# Substitutions in a minibinder against a bacterial cupin

The target was a bacterial cupin with this sequence: MRATKKSGTAAEEEWPDRLDALVAAPKHHRRLFENDRVRVLDTRIAPGDTVPVHTHRWPAVHQIVSWSDFVRRDAASRVTADTRGRPAPASLPAVMGGEPLPPHPLENVGAAGLHVISLEQKNPAGW

The starting design was a 65-residue minibinder: MARRFRERESREERREIIRIALKIKRFIRRQIRRLRRSGSPYSEEEIEVLEELSRRLDRIIEQFR

The predicted pose of the binder on its target:
Amino acid sequence: MRATKKSGTAAEEEWPDRLDALVAAPKHHRRLFENDRVRVLDTRIAPGDTVPVHTHRWPAVHQIVSWSDFVRRDAASRVTADTRGRPAPASLPAVMGGEPLPPHPLENVGAAGLHVISLEQKNPAGW
Amino acid sequence: MARRFRERESREERREIIRIALKIKRFIRRQIRRLRRSGSPYSEEEIEVLEELSRRLDRIIEQFR
Repeated sequence: MRATKKSGTAAEEEWPDRLDALVAAPKHHRRLFENDRVRVLDTRIAPGDTVPVHTHRWPAVHQIVSWSDFVRRDAASRVTADTRGRPAPASLPAVMGGEPLPPHPLENVGAAGLHVISLEQKNPAGW
Repeated sequence: MARRFRERESREERREIIRIALKIKRFIRRQIRRLRRSGSPYSEEEIEVLEELSRRLDRIIEQFR
């Protein structure tokens, strides 16, 4: 799995815009707000559902409203995260940070809906 | 929609982003309080992460003030 790329560098691959969460996975991601500095996403994934391959280009603060276990894979289908081996959040809502994510699908392997509100920070170095 | 997002946000849009960030900070504070009440030594790392997330939110709020 490749780490996120910085804006303005031509040395690494850029993730195509067609793989942005709002374009590639519109069933699961809704834009609540967006401007040149931030984007707020409402992500909802039903039990047993799989989000198709998509990216999240920017680091974010995530508010987890509803929890379910999930499995994330990379482009070669190798598991990169499987929450079933880790404790669920002790209380909800919970808050966590997230780094940008390269192309990945994500499967809700639990019995509840996974619901996250994310505040994405575009170009945080310029904050 | 290939907008460059360089246009100045409206006063209402700035207020909405600040509201969202403040709401998340309230949840962070609640989460930290629960961890402190637990008394577990494992809570200290999680509290440090939550405090960093709160500082990120402070920076967002300041940019939109």

No experiment stands behind what follows; the structures and the binding outcomes are all predictions.

1. The binder with Lys23 to Leu was predicted to be a comparable hit to the starting design, which remained the template, the best design so far and the basis for the next mutant. Lys23, in the binder's first helix, only grazed target Gln63, and leucine found no lasting contact. The lysine's charge seemed to contribute little there.

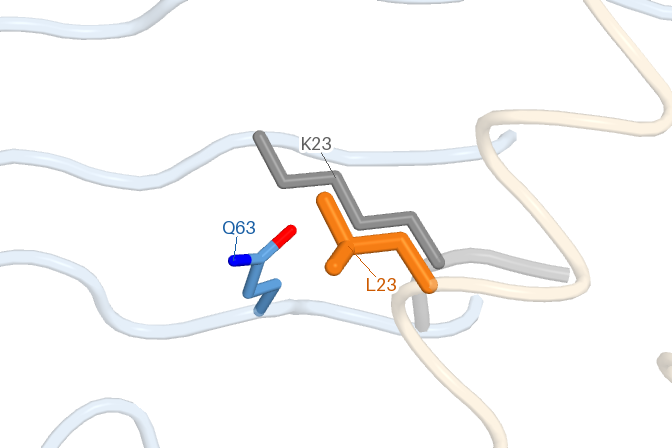
Binder Lys23 to Leu beside target Gln63, with the old side chain in gray, the new one in orange and the target residue in blue. The close-ups each come from a single predicted structure, whose polar contacts are dashed; the text counts only contacts that most of the models share.

2. With Ile24 to Met, the binder was expected to bind far more tightly, and this mutant became the template. Isoleucine, in the first helix, had rested against target Val95 alone. Methionine kept that contact and also reached target Val61, Gln63 and Leu119. Its longer, unbranched side chain probably fitted this largely hydrophobic patch of strands more fully. Nearby, binder Phe27 gained packing with target Val95 and binder Arg30 a hydrogen bond to the backbone of target Pro93, while binder Arg34 lost its hold on target Ser91.

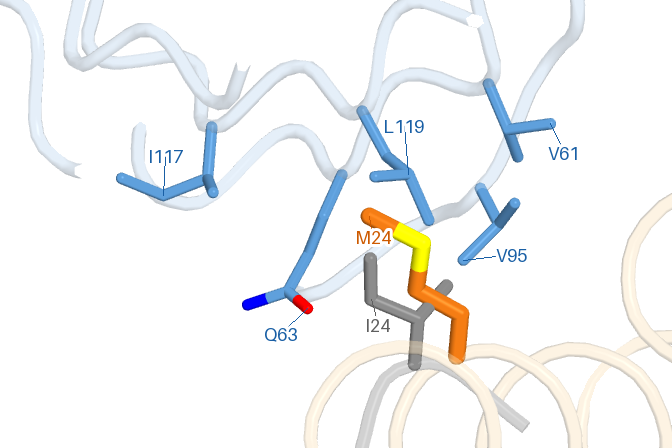
Binder Ile24 to Met among target Val61, Gln63, Val95, Ile117 and Leu119.

3. In the modelled complex, Leu57 to Arg was a strongly affinity-reducing change, and the template was kept. Leu57, in the second helix, had lain against target Val61. The mutant could not be placed on the target with confidence, so its contacts were unknown. A likely explanation was that a long, charged side chain could not be accommodated where leucine had met a nonpolar surface.

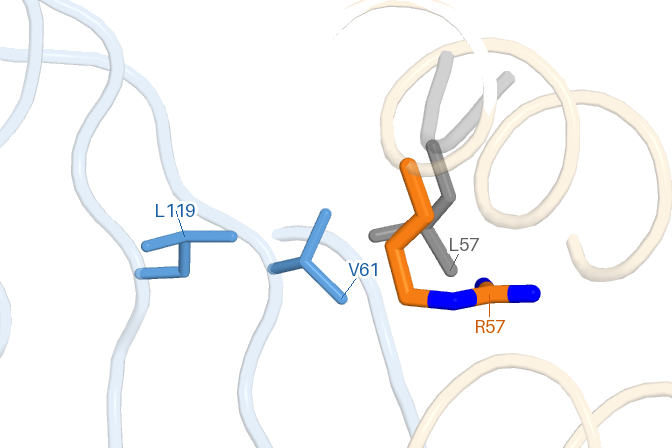
Binder Leu57 to Arg, shown with target Val61 and Leu119.

4. Against the target, the Glu13 to Gly form was predicted to perform far worse than the template and was dropped. Glu13, in the first helix, had leaned on target Phe33, which glycine hardly reached. Although glutamate is charged, its methylene groups can cover part of an aromatic ring. Glycine removed that surface, and its flexibility may also have weakened the helix.

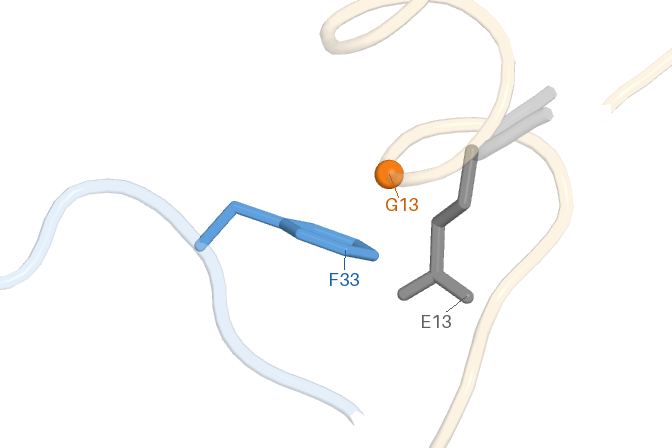
Binder Glu13 to Gly beside target Phe33.

5. Ala21 to Gly, on this prediction, made binding weaker, so alanine stayed. This first-helix residue had made only glancing contact with target Leu119, and glycine made none that persisted. A new hydrogen bond between binder Arg56 and target Gln121 did not make up the difference. The alanine methyl group may have filled a small space, supported the helix, or both.

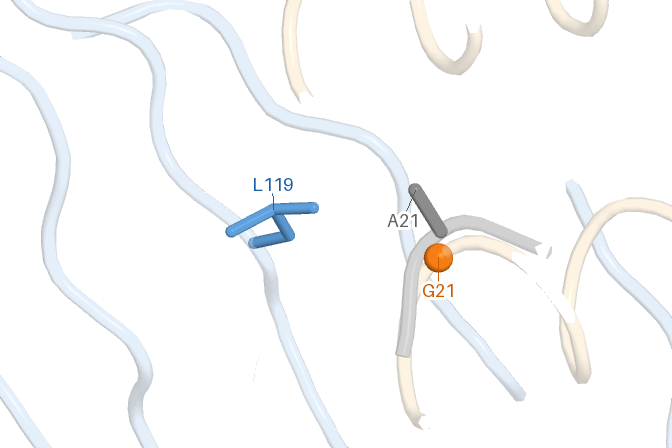
Binder Ala21 to Gly near target Leu119.

6. The binder with Phe27 to Asn was a stronger predicted hit and became the template, with Met24 retained. The phenyl ring, on the first helix, had lain across target Gln63, Pro93 and Val95. Asparagine kept the contact with Pro93, gave up Val95 and formed a hydrogen bond to target Gln63. Binder Gln31 now packed against target Val95, and binder Arg34 recovered its hydrogen bond to target Ser91, although binder Arg30 lost its bond to the target's Pro93 backbone. A smaller side chain may have let this stretch of helix settle better; the gain could not be assigned to the asparagine's hydrogen bond alone.

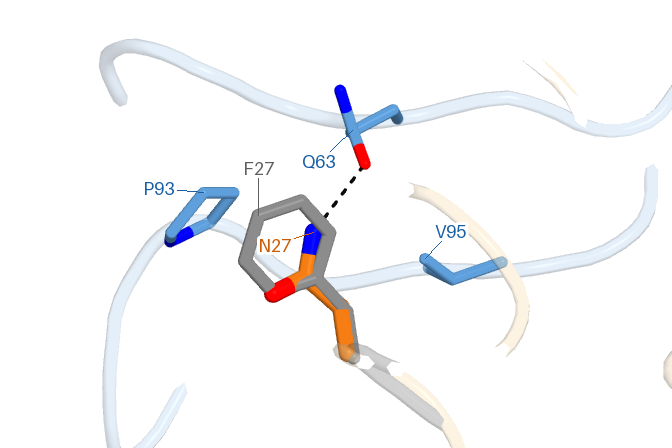
Binder Phe27 to Asn with target Gln63, Pro93 and Val95.

7. With Arg56 to Gln, the binder was expected to bind about as tightly as the template, which was kept. In the template, this second-helix arginine donated a hydrogen bond to the backbone of target Ala60. Glutamine bonded to target Gln121 instead. One polar contact apparently stood in for another, with no evident need for a positive charge.

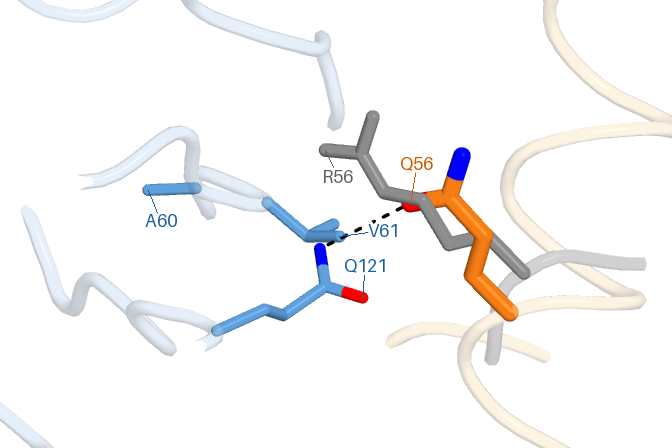
Binder Arg56 to Gln with target Ala60, Val61 and Gln121.

8. Glu7 to Arg was computed to be an essentially affinity-neutral change and was not carried forward. The position lay in the loop before the binder's first helix, and neither side chain held a contact with the target. That lack of a partner probably explained why even a reversal of charge mattered so little.

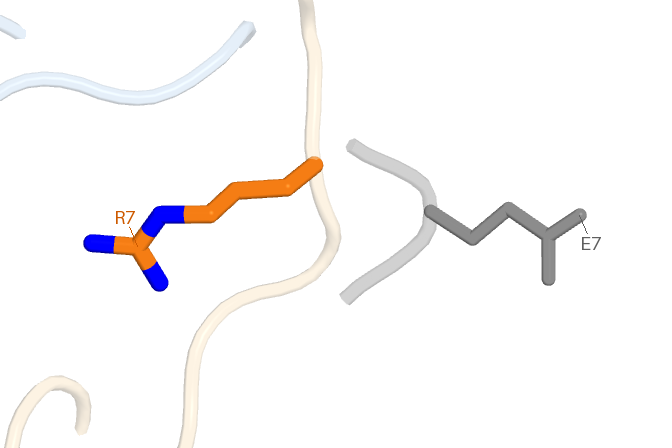
Binder Glu7 to Arg, with the old binder laid onto the new pose and no target residue close enough to draw.

9. The Phe64 to Tyr form performed far worse than the template in the prediction, and phenylalanine was retained. Near the end of the second helix, Phe64 had nestled against target Arg37 and Val38. Tyrosine kept Val38 and made a hydrogen bond to target Asn35, but lost the packing with Arg37. The added hydroxyl may have displaced the ring, or cost more to remove from water than its new bond repaid.

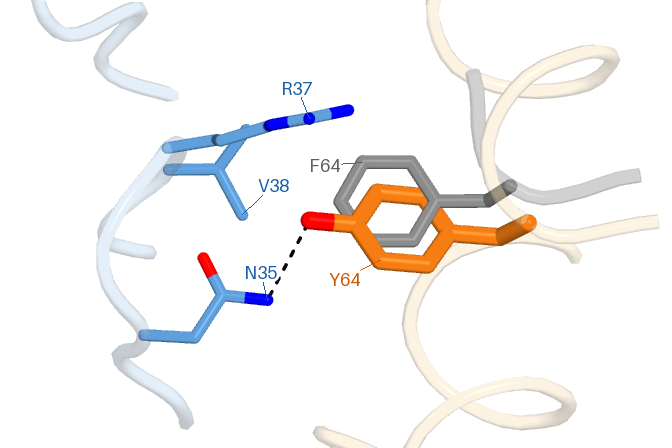
Binder Phe64 to Tyr with target Asn35, Arg37 and Val38.

10. Asn27 to Leu made predicted binding little different, so the template kept asparagine. Leucine exchanged the hydrogen bond to target Gln63 for packing against that residue, held on to target Pro93 and added target Val95. Binder Lys23 also came to rest on target Gln63, and binder Arg30 regained its bond to the backbone of target Pro93. The asparagine's hydrogen bond was therefore replaceable. Since leucine matched asparagine while touching the same residues as phenylalanine had, moderate size seemed to matter more here than polarity.

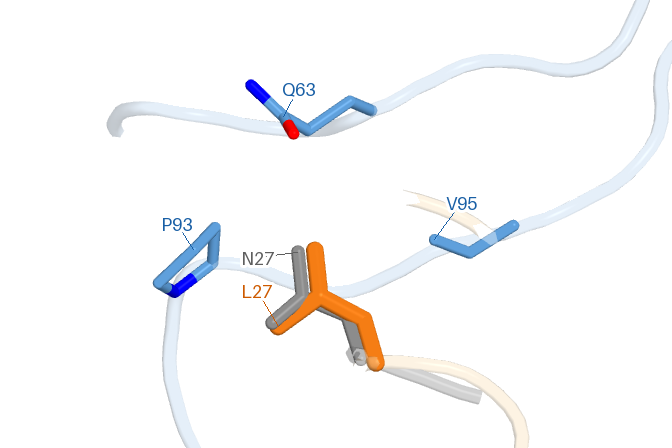
Binder Asn27 to Leu with target Gln63, Pro93 and Val95.

11. The binder with Arg30 to Val was a weaker predicted hit than the template and was set aside. Arg30, in the first helix, only brushed target Pro93 in this template, and valine had no stable contact. So small a change in contacts did not readily explain the loss. Valine branches at its beta carbon and suits a helix less well than arginine, which may have contributed.

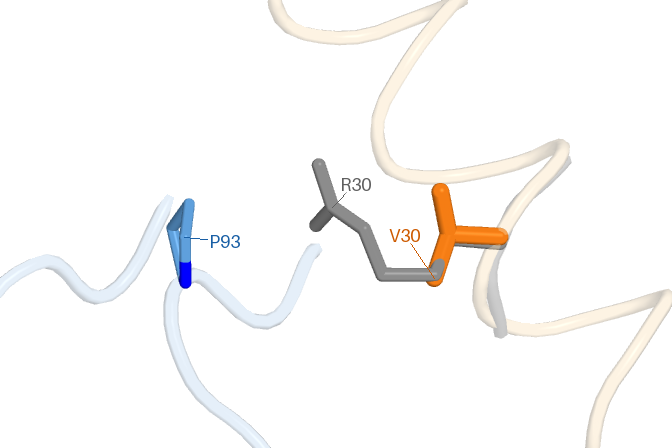
Binder Arg30 to Val near target Pro93.

12. With Ile28 to Met, the binder was expected to bind less tightly, and isoleucine stayed. Both side chains reached from the first helix to target Val95, so the extra length brought no new partner. Binder Arg34 traded its hydrogen bond to target Ser91 for packing against target Ala90, and binder Arg56 gained packing with target Gln121. These shifts offered no clear cause, but the more rigid isoleucine may already have fitted well, leaving methionine with flexibility to lose and nothing to gain.

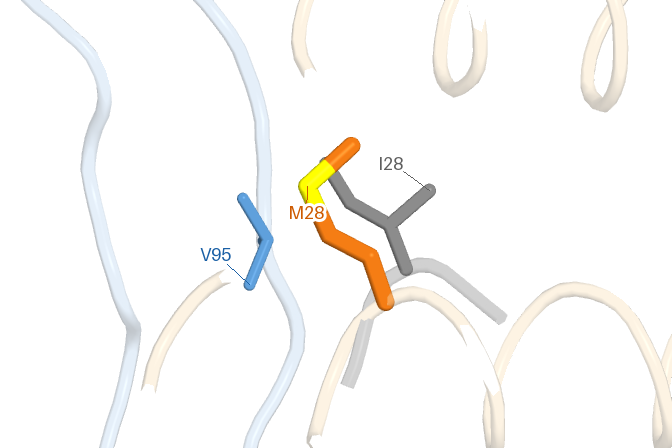
Binder Ile28 to Met beside target Val95.

13. For the binder in the modelled complex, Gln63 to Asp was an affinity-enhancing change, and it joined Met24 and Asn27 in the template. The binder's Gln63, late in the second helix, had made a backbone hydrogen bond with target Arg37. Aspartate formed a salt bridge with that arginine and packed against both it and target Trp127. Pairing a carboxylate with the target's positive charge was the likely benefit, and the mutant came out ahead even though binder Arg34 lost its hydrogen bond to target Ser91.

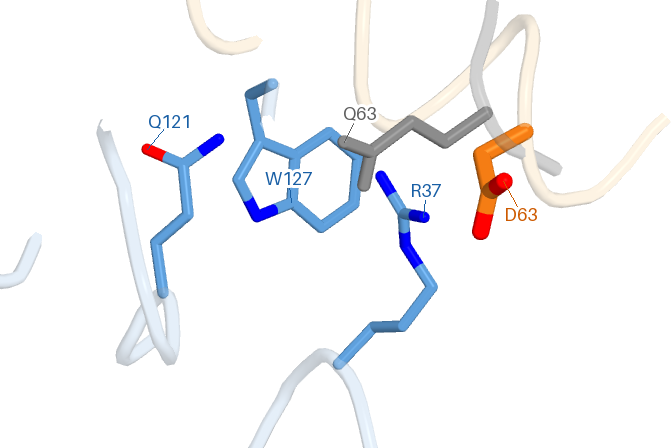
Binder Gln63 to Asp with target Arg37, Gln121 and Trp127.

14. Against the target, the Lys23 to Tyr form was predicted to perform on a par with the template and was not adopted. Where lysine had scarcely met target Gln63, the tyrosine ring lay against both that residue and target Pro93. The extra contact brought no clear benefit. With charged, aliphatic and aromatic side chains all faring alike, this position appeared to be a tolerant edge of the interface.

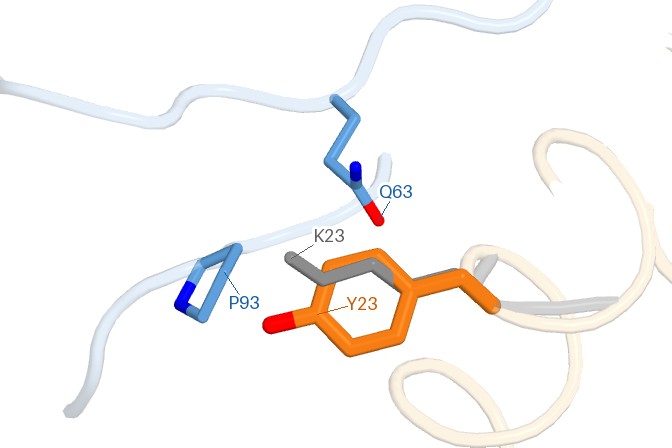
Binder Lys23 to Tyr with target Gln63 and Pro93.

15. On this prediction, Ala21 to Lys made binding far weaker, and the template stood. Alanine's light touch on target Leu119 disappeared, and lysine found no consistent partner, although binder Ile17 gained packing with target Val40. There was probably no room for a long, charged side chain so close to the hydrophobic contact. Together with the glycine mutant, this suggested a need for a small, nonpolar residue that favors a helix.

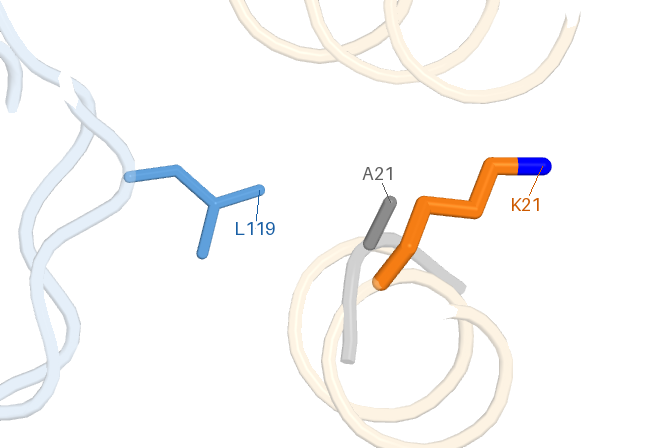
Binder Ala21 to Lys near target Leu119.

16. The binder with Ile60 to Val was computed to be a comparable hit to the template, which kept isoleucine. From the second helix, both residues sat against target Leu119, Gln121 and Trp127. Valine is one carbon smaller but similarly branched and nonpolar, and that was apparently enough to preserve the packing.

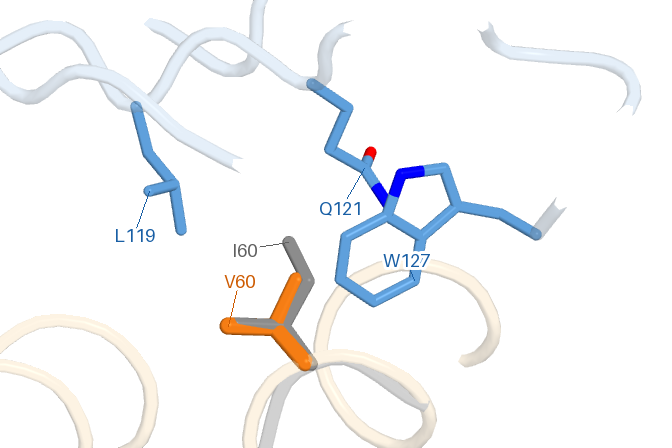
Binder Ile60 to Val with target Leu119, Gln121 and Trp127.

17. With Arg4 to Glu, the binder was expected to bind about as tightly as before, and the template was unchanged. Neither residue, in the binder's opening loop, engaged the target in any lasting way. Binder Arg14 came close to the like charge of target Arg37, with no evident penalty. As at binder position 7, reversing a charge that had no partner on the target seemed to do little.

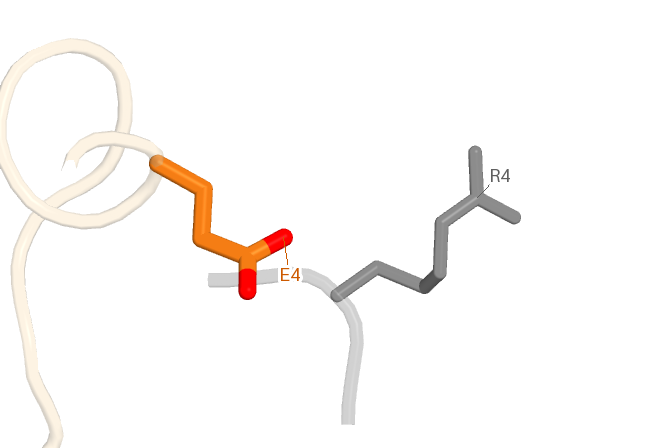
Binder Arg4 to Glu, with the old binder laid onto the new pose and no target residue near enough to be shown.

The best design overall was mutant 13, which combined Ile24 to Met, Phe27 to Asn and Gln63 to Asp. It was predicted to bind far better than the starting design, and its interface was modelled with confidence.

Its sequence was: MARRFRERESREERREIIRIALKMKRNIRRQIRRLRRSGSPYSEEEIEVLEELSRRLDRIIEDFR

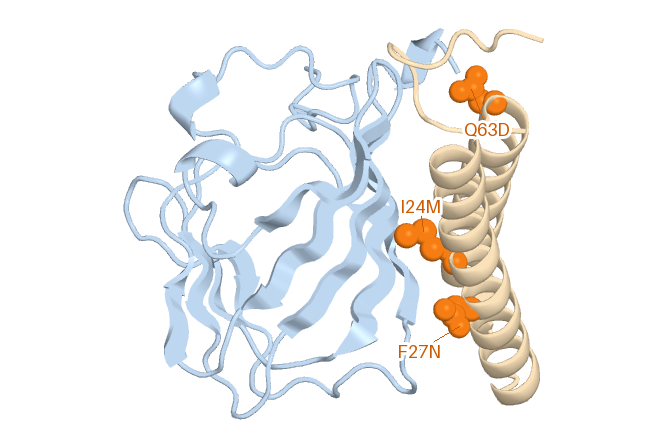
The whole final complex, with the target in pale blue, the binder in pale orange and the side chains that differ from the start as orange spheres.

What the predictions favored for this target was closely fitted nonpolar packing across its strands, supplied by both binder helices. The largest gain came from a long, flexible methionine at binder position 24, which in the final model reached target Val61, Gln63, Ile117 and Leu119. Around it, the preferred binder residues were isoleucine at 28 against target Val95, leucine at 57 against target Val61, and a small alanine at 21. Either isoleucine or valine served at 60, against target Leu119, Gln121 and Trp127. At binder position 27, a medium-sized asparagine or leucine was favored over phenylalanine. Binder Ile17, Gln31 and Leu53 also lay in the interface, but were never varied.

Around target Phe33, Arg37 and Val38, the predictions favored a binder side chain at 13 that could cover the target's ring, as glutamate did, an aspartate at 63 to pair with the arginine, and a phenylalanine at 64. Binder positions 4, 7, 23 and 56 tolerated the substitutions tried. The choices to avoid, on these predictions, were glycine at 13 or 21, a long positive side chain at 21 or 57, methionine at 28, valine at 30 and tyrosine at 64, where a new hydrogen bond came with much weaker predicted binding.